A glutamate in a loop of the 16S rRNA methyltransferase RsmD, from Eubacteriales, lies where two helices of an 84-residue minibinder meet this target.

Target sequence: MRITSGDFKYRRLIAPKGYDSRPTSEKVREAVFSMIGTNIEGANVLDLFAGTGSLGLEALSRGADKCTFNDNSSKSLEALRENIENCKAEGWSTVLRGDFKRTLDKATEPFDIIFLDPPYKAGFYDDAFKLISEKNLLKEDGLLIVEHNKRDGLDDKKAGFVKIKEKRYGSVGVSVFKLA

Starting binder: SLEQKVRALGAIFFSLNDDQQVAYADGFEALGDADSLKIAVEAREIIEQQARERRDDEGNDEPIVRRRRLRKELRAQLRAALSQ

In silico complex, binder last:
Amino acid sequence: MRITSGDFKYRRLIAPKGYDSRPTSEKVREAVFSMIGTNIEGANVLDLFAGTGSLGLEALSRGADKCTFNDNSSKSLEALRENIENCKAEGWSTVLRGDFKRTLDKATEPFDIIFLDPPYKAGFYDDAFKLISEKNLLKEDGLLIVEHNKRDGLDDKKAGFVKIKEKRYGSVGVSVFKLA
Amino acid sequence: SLEQKVRALGAIFFSLNDDQQVAYADGFEALGDADSLKIAVEAREIIEQQARERRDDEGNDEPIVRRRRLRKELRAQLRAALSQ
């Protein structure tokens, strides 16, 4: 795994050890950033269930101003911190260990881009969408980028958001939402 | 929206080659109003910083920090010009 474009291009990302984490492929990540387009420029980014930080670090590399990374796994956080250091991105990164609901409850400013890539188990998507909506955490022109199992597609309308794009890459679906 | 225009104009500068970046700065300078002149100044500072990075790419980390700061400043000047 490596960063594919921008200031950190070709920096290798260390994967979390063990079986319980799934890094986003380079191909899926390139497709994600193609869909984001110029909205990445100067963005305040939230990377929920960050894992290795591949999405958030790619965002910083491509021109985002800052990224908050959240994950609850000690293995993921260890890899994430090492990847941030290897990209020399400490000055633009905030790492929050813990449950995503706690991170969303404590957020004090809205985000331009929110990545949501939880384990494919039920309930995480509903809870995240509800909290992001209730706390007004997505800016008016912001994008909520959701990675999901392709067979578990999300409704076109959810918790005050509307799906504006969806693409599939193998077993992975990527859906882009905006405020309705 | 204003912010989408700001992001697009800022992102465009960083997609340009050297000659195109100079033309971008020259274009704003030619408009002549105070806001456009400030944009031209920031664009030229970025061009200079990039040239400095090519000369001193061995072991110096400060250029990335400065370039990212100038990138934010360019967007600030674009925002000011578009919001007047």

That glutamate is the target's E41, and the binder approaches it with helices 1 and 4. Elsewhere in the site, the target offers the acidic D7, D65, D112 and D141, the basic K88 and the aromatic W92. Every structure and every verdict on binding here comes from computation, not experiment.

## Candidate 1: D61Q

Q: The binder's D61, in helix 4, rests against the target's K88 and forms a salt bridge with it. What happens when D61Q removes the charge?

A: Predicted affinity holds about level, and the start remains the running best. Q61 loses the salt bridge but still touches K88, suggesting that this charge pair contributes little here.

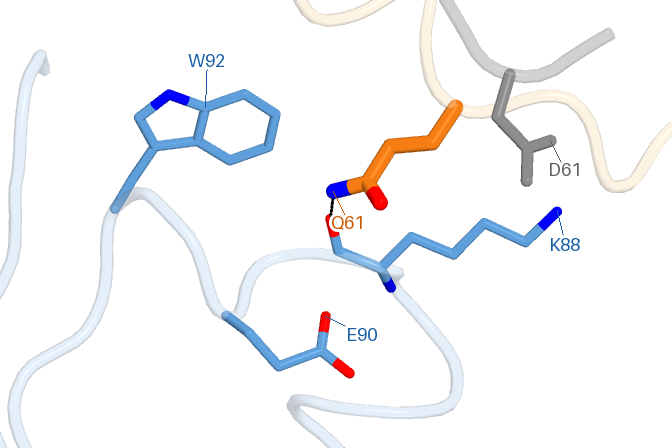
D61Q, with the old side chain in gray, the new one in orange, and the target's K88, E90 and W92 in blue. Here and below, any dashes link polar atoms that lie close in one sampled model; the discussion ignores those that don't recur across predictions.

## Candidate 2: R75Y

Q: Farther along helix 4, R75 lies against the target's E41 and bridges to both E41 and D65. How does R75Y fare?

A: Predicted affinity falls sharply, and the binder cannot be placed with confidence. A neutral ring probably cannot replace a positive group shared between two carboxylates.

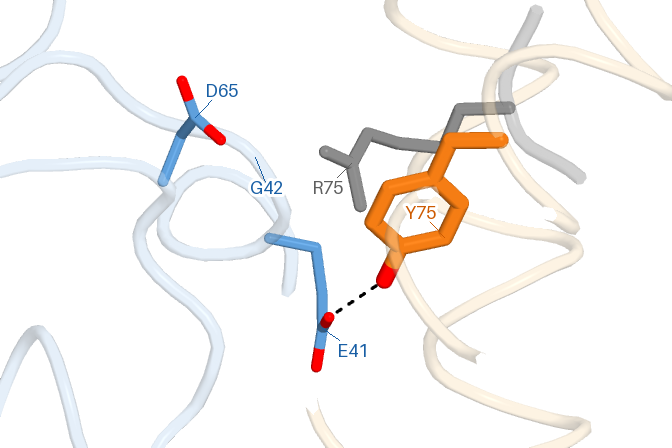
R75Y beside the target's E41, G42 and D65.

## Candidate 3: Q4A

Q: In the binder's helix 1, Q4 leans on the target's D141. What does trimming it with Q4A do?

A: There is little change in predicted affinity, and the substitution is not kept. A4 has no stable contact with the target, so the touch on D141 appears dispensable.

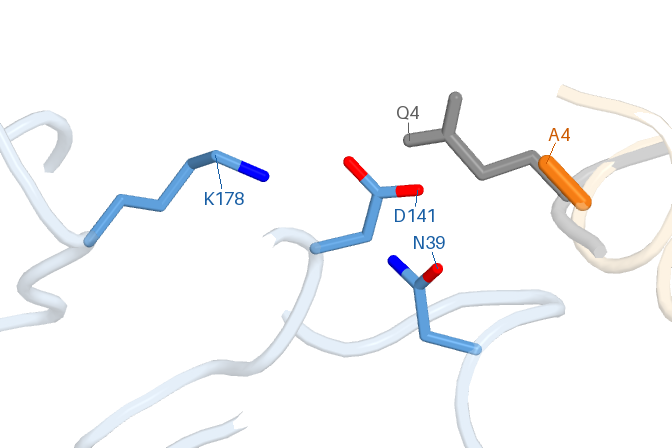
Q4A with the target's N39, D141 and K178.

## Candidate 4: S1Y

Q: The binder's first residue, S1, sits in a loop and hydrogen-bonds to the target's D141. What follows from S1Y?

A: A steep fall in predicted affinity follows, with no reliable model of the complex. Tyrosine keeps a hydroxyl but carries it on a large ring, which may not fit where serine does.

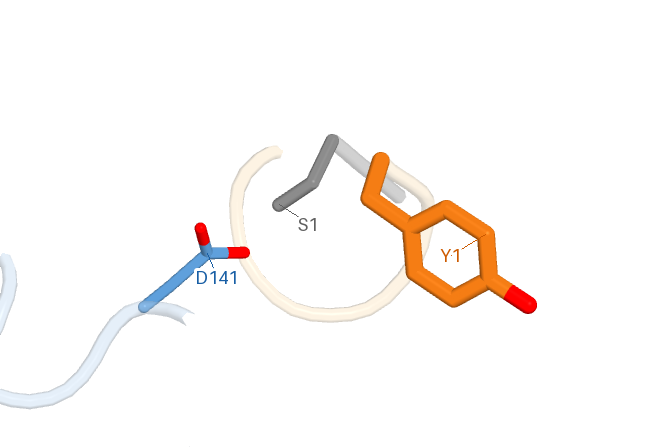
S1Y next to the target's D141.

## Candidate 5: G10R

Q: G10, in helix 1, only grazes the target's E41. What comes of placing a positive charge there with G10R?

A: Predicted affinity falls a long way, and no convincing binding arrangement emerges. The charges are complementary, but several binder side chains already surround E41, and there may be no room for another.

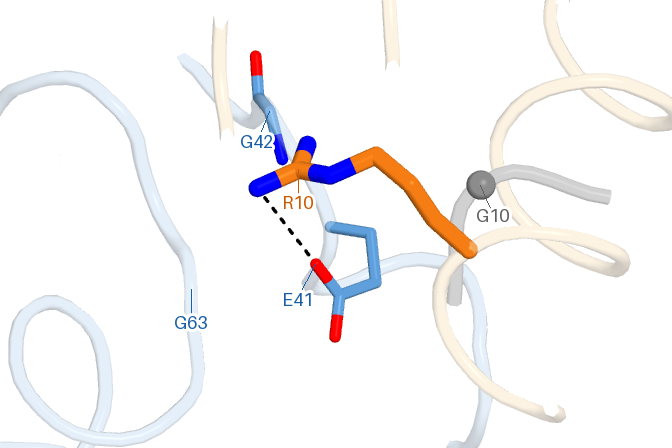
G10R near the target's E41, G42 and G63.

## Candidate 6: L31A

Q: L31 belongs to the binder's helix 2 and has no lasting contact with the target. What is the effect of L31A?

A: Predicted affinity rises, making this the running best. A31 does not engage the target either, but contacts shift elsewhere. The binder's E62 gains a salt bridge to the target's K88, while its R71 bridges to D7 and meets G63. The binder also loses hydrogen bonds from S1 to D141 and from R7 to the N39 backbone, along with R68's bridge to D7. The smaller side chain may let the helices settle differently.

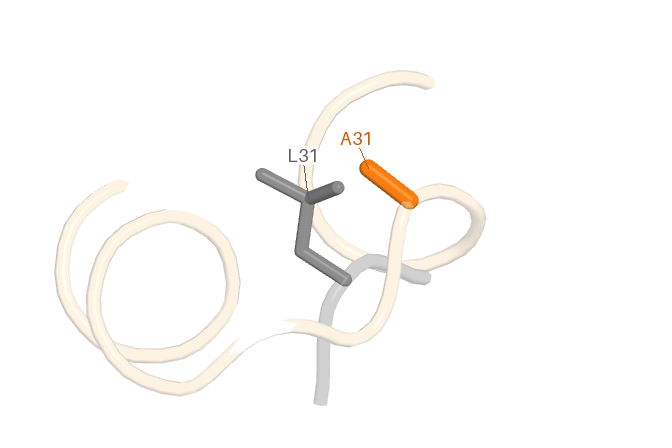
L31A, with the old binder laid onto the new pose and no target residue close enough to draw.

## Candidate 7: D61Q

Q: With L31A carried forward, the binder's D61 has no steady partner on the target. How does D61Q do in this setting?

A: Predicted affinity is about the same, so D61 stays. Q61 also lacks a partner. The binder's R71 loses its bridge to the target's D7, and R75 its touch on G42, apparently at little cost.

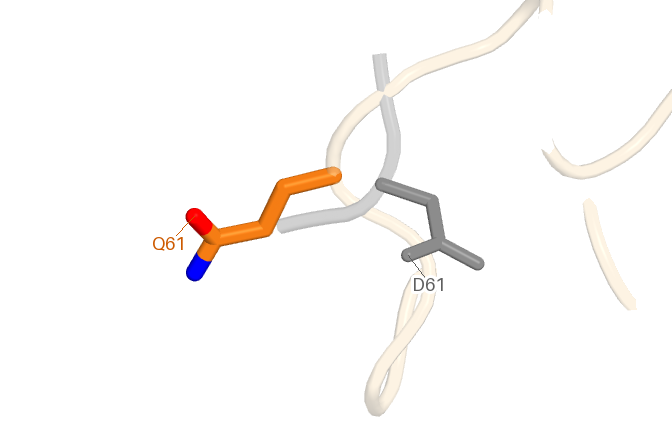
D61Q, with no target residue near enough to show.

## Candidate 8: A76R

Q: A76, in helix 4, makes no consistent target contact. What does one more arginine, through A76R, do near this acidic site?

A: It leaves predicted affinity essentially unchanged and is set aside. R76 finds no stable partner, which suggests that extra positive charge alone is not enough.

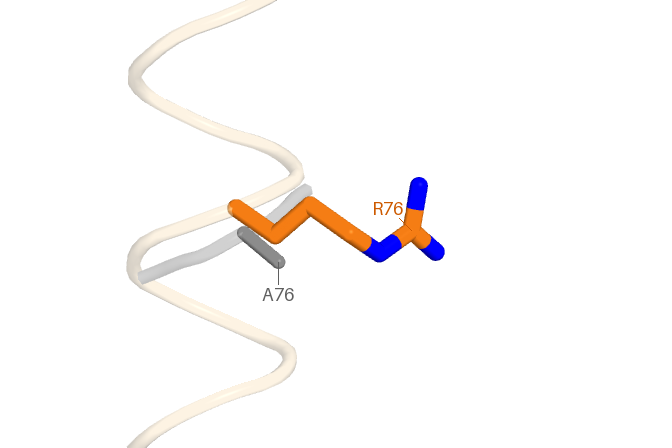
A76R, with no target residue in drawing range.

## Candidate 9: R71Y

Q: R71, in helix 4, now bridges to the target's D7 and E41 and rests on G63. Where does R71Y take the design?

A: Predicted affinity falls heavily, and the binder's placement becomes uncertain. Tyrosine can offer packing but no salt bridge, so the lost charge is a likely cause, perhaps along with the ring's shape.

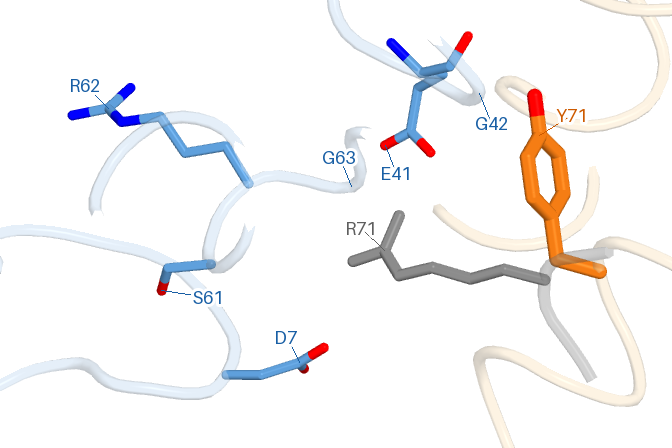
R71Y among the target's D7, E41, G42, S61, R62 and G63.

## Candidate 10: L9V

Q: L9, in helix 1, has no persistent contact with the target. What happens when L9V shortens it?

A: Predicted affinity rises, and L9V joins L31A in the running best. V9 makes no steady target contact either, and the contacts do not explain the gain.

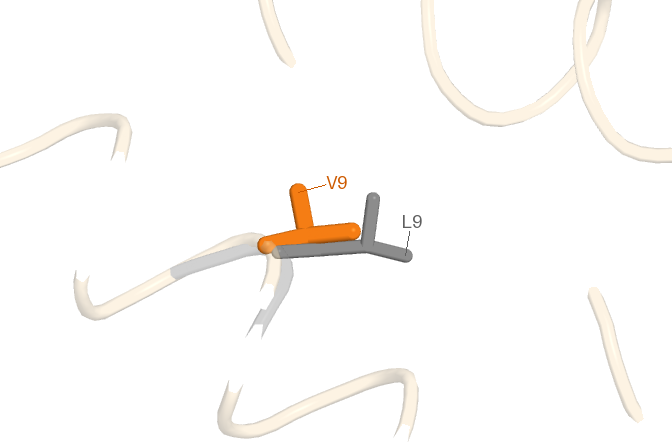
L9V, with no target residue close enough to appear.

## Candidate 11: D61Q

Q: In the binder carrying L31A and L9V, D61 still has no regular target partner. What does D61Q do here?

A: Predicted affinity hardly moves, and the running best stands. Q61 is likewise unengaged, so there is presumably little to gain or lose.

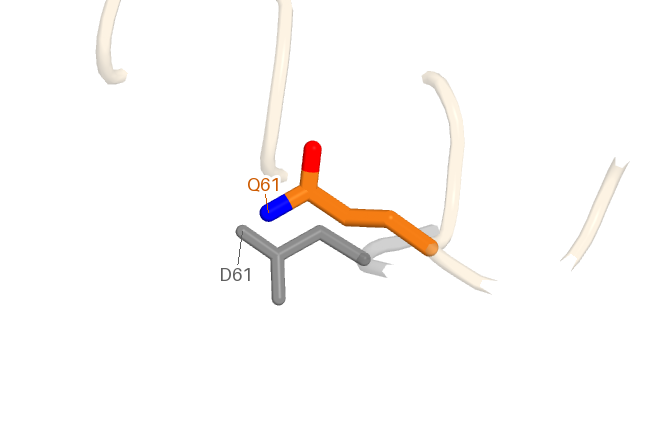
D61Q, without any target residue near enough to draw.

## Candidate 12: R75Q

Q: The binder's R75 pairs with the target's E41 and D65 and lies against G42. How does R75Q, with its flexible polar side chain, compare?

A: The fall in predicted affinity is large, and no trustworthy pose results. Since both an amide and an aromatic ring fare badly here, the position probably needs arginine's charge and reach.

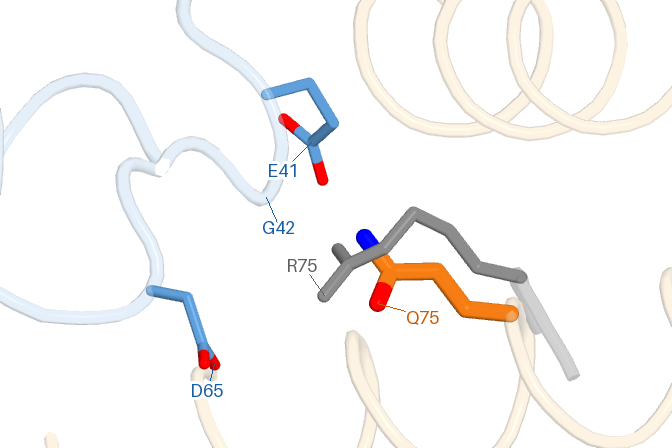
R75Q facing the target's E41, G42 and D65.

## Candidate 13: A11L

Q: A11, in helix 1, nestles against the target's T38 and E41. What does the added bulk of A11L bring?

A: Predicted affinity stays roughly where it is, and A11 is retained. L11 keeps both contacts and adds the target's I40, while the binder's R71 loses D7 and G63. These changes may offset each other.

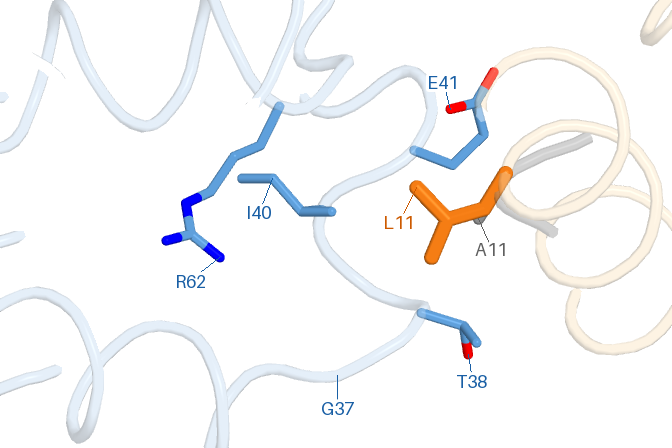
A11L with the target's G37, T38, I40, E41 and R62.

## Candidate 14: R67E

Q: R67, in helix 4, touches the target's D7 and forms a salt bridge with it. What results from reversing the charge with R67E?

A: Predicted affinity falls steeply, leaving no dependable picture of the complex. Glutamate would face another carboxylate, plausibly turning attraction into repulsion.

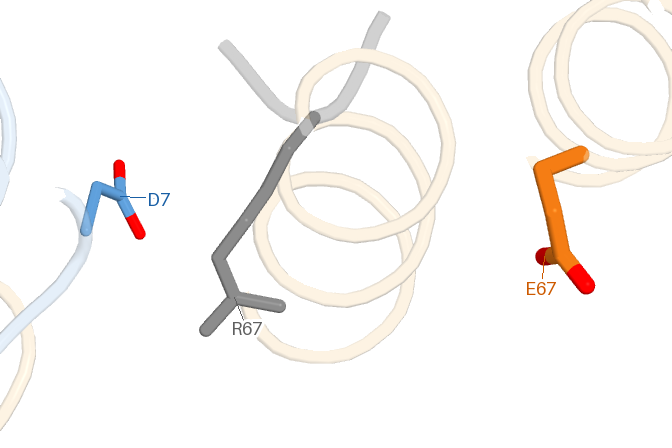
R67E near the target's D7, with the variant laid onto the earlier design's pose.

## Candidate 15: P63R

Q: P63 sits early in helix 4, without a stable target contact. How does the design respond to P63R?

A: Its predicted affinity rises, and the running best now carries P63R too. R63 has no steady partner, but the binder's D61 now bridges to the target's R11 and touches K88. The binder's R71 gains packing against E41 and loses its bridge to D7. Replacing proline may relax the helix and reposition D61, though arginine's charge could also contribute.

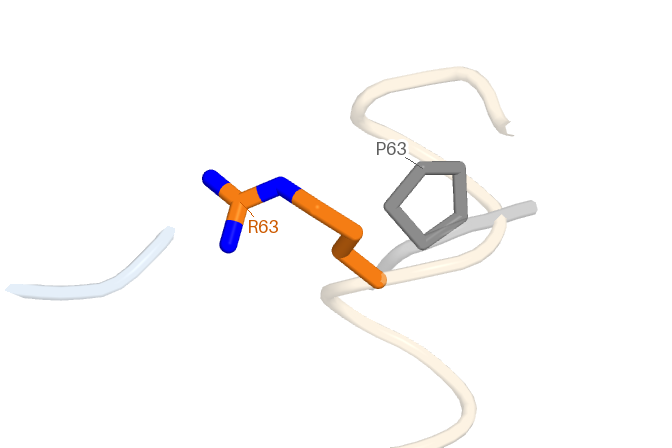
P63R, with no target residue close enough to include.

## Candidate 16: D61Q

Q: The binder's D61 now pairs with the target's R11 and rests against K88. What does D61Q do this time?

A: Predicted affinity falls sharply. Q61 still touches K88 and hydrogen-bonds to its backbone, but the R11 bridge is gone. Elsewhere, the binder's S1 and Q4 regain the target's D141, R7 trades its hydrogen bond to N39 for packing, and A11 and R71 lose packing against E41. A substitution that is neutral in earlier settings probably hurts here because the aspartate now has R11 as a partner.

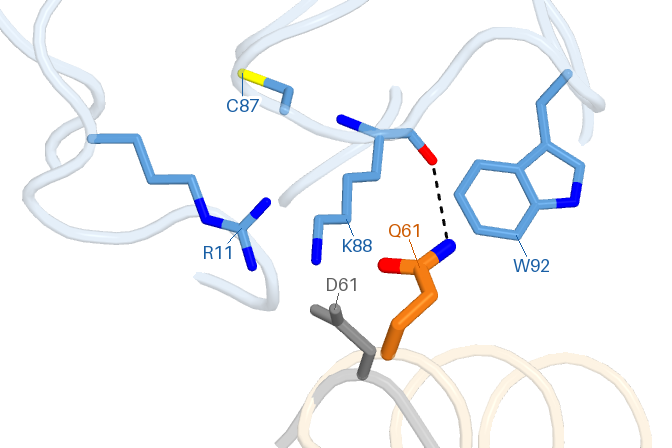
D61Q with the target's R11, C87, K88 and W92.

## Candidate 17: R67Q

Q: The binder's R67 still forms its salt bridge with the target's D7. What happens with the uncharged replacement R67Q?

A: Predicted affinity falls far below that of the running best, and the pose is unresolved. Glutamine brings no repelling charge, so losing the bridge may be enough to explain both results at this position.

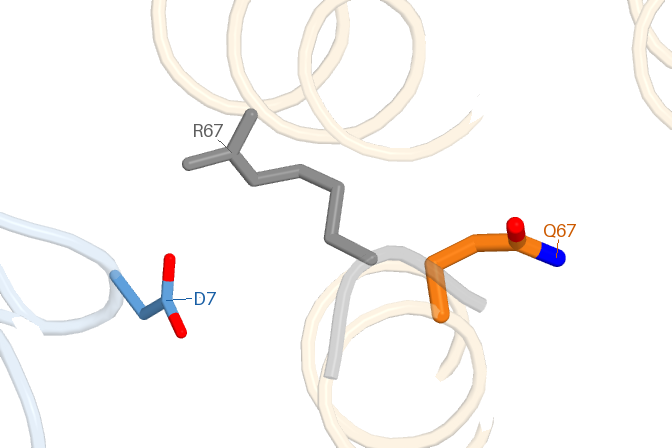
R67Q beside the target's D7.

## Candidate 18: F14Q

Q: F14, in helix 1, just brushes the target's E41. What does exchanging its ring for an amide with F14Q do?

A: Predicted affinity falls greatly, and the binder has no well-defined position on the target. So faint a contact does not explain the loss, though the ring may support the binder's own fold.

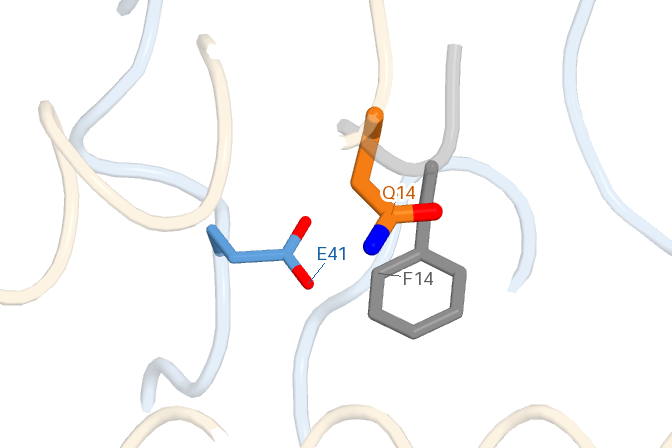
F14Q next to the target's E41.

## What this target wants

The best design overall is candidate 15, which combines L9V, L31A and P63R. Its predicted affinity is far above that of the start, and its interface is modelled with confidence.

Final binder: SLEQKVRAVGAIFFSLNDDQQVAYADGFEAAGDADSLKIAVEAREIIEQQARERRDDEGNDERIVRRRRLRKELRAQLRAALSQ

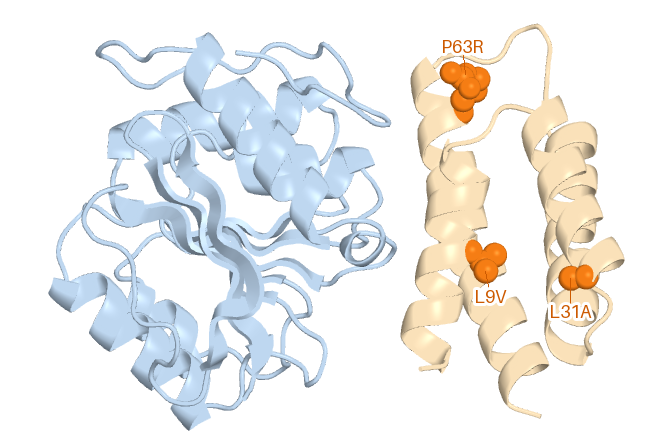
The final complex, with the target in pale blue, the binder in pale orange and the side chains that differ from the start as orange spheres.

The predictions favor arginines on helix 4 that reach specific target carboxylates: R67 to D7, R71 to E41, and R75 to E41 and D65. They also favor aspartate at binder position 61 once it can pair with the target's R11. In the model, the binder's R68 hydrogen-bonds to the target backbone at L60, A64 and D65 and lies against W92, while its R7 bridges to D112 and bonds to the backbone of N39 and E41. Neither of those two arginines is tested by substitution.

Toward the binder's N-terminus, the predictions favor keeping the small S1 and G10 and the aromatic F14, whereas position 4 tolerates alanine and position 11 accepts alanine or leucine. They prefer V9, A31 and R63, none of which steadily touches the target, so positions outside the interface deserve attention too.

The changes to avoid, on these predictions, are neutralizing or reversing the charge of R67, R71 or R75, putting bulk at positions 1 or 10, and trading F14 for a polar side chain. As D61Q shows, a substitution tolerated in one design needs checking again once its neighbors change.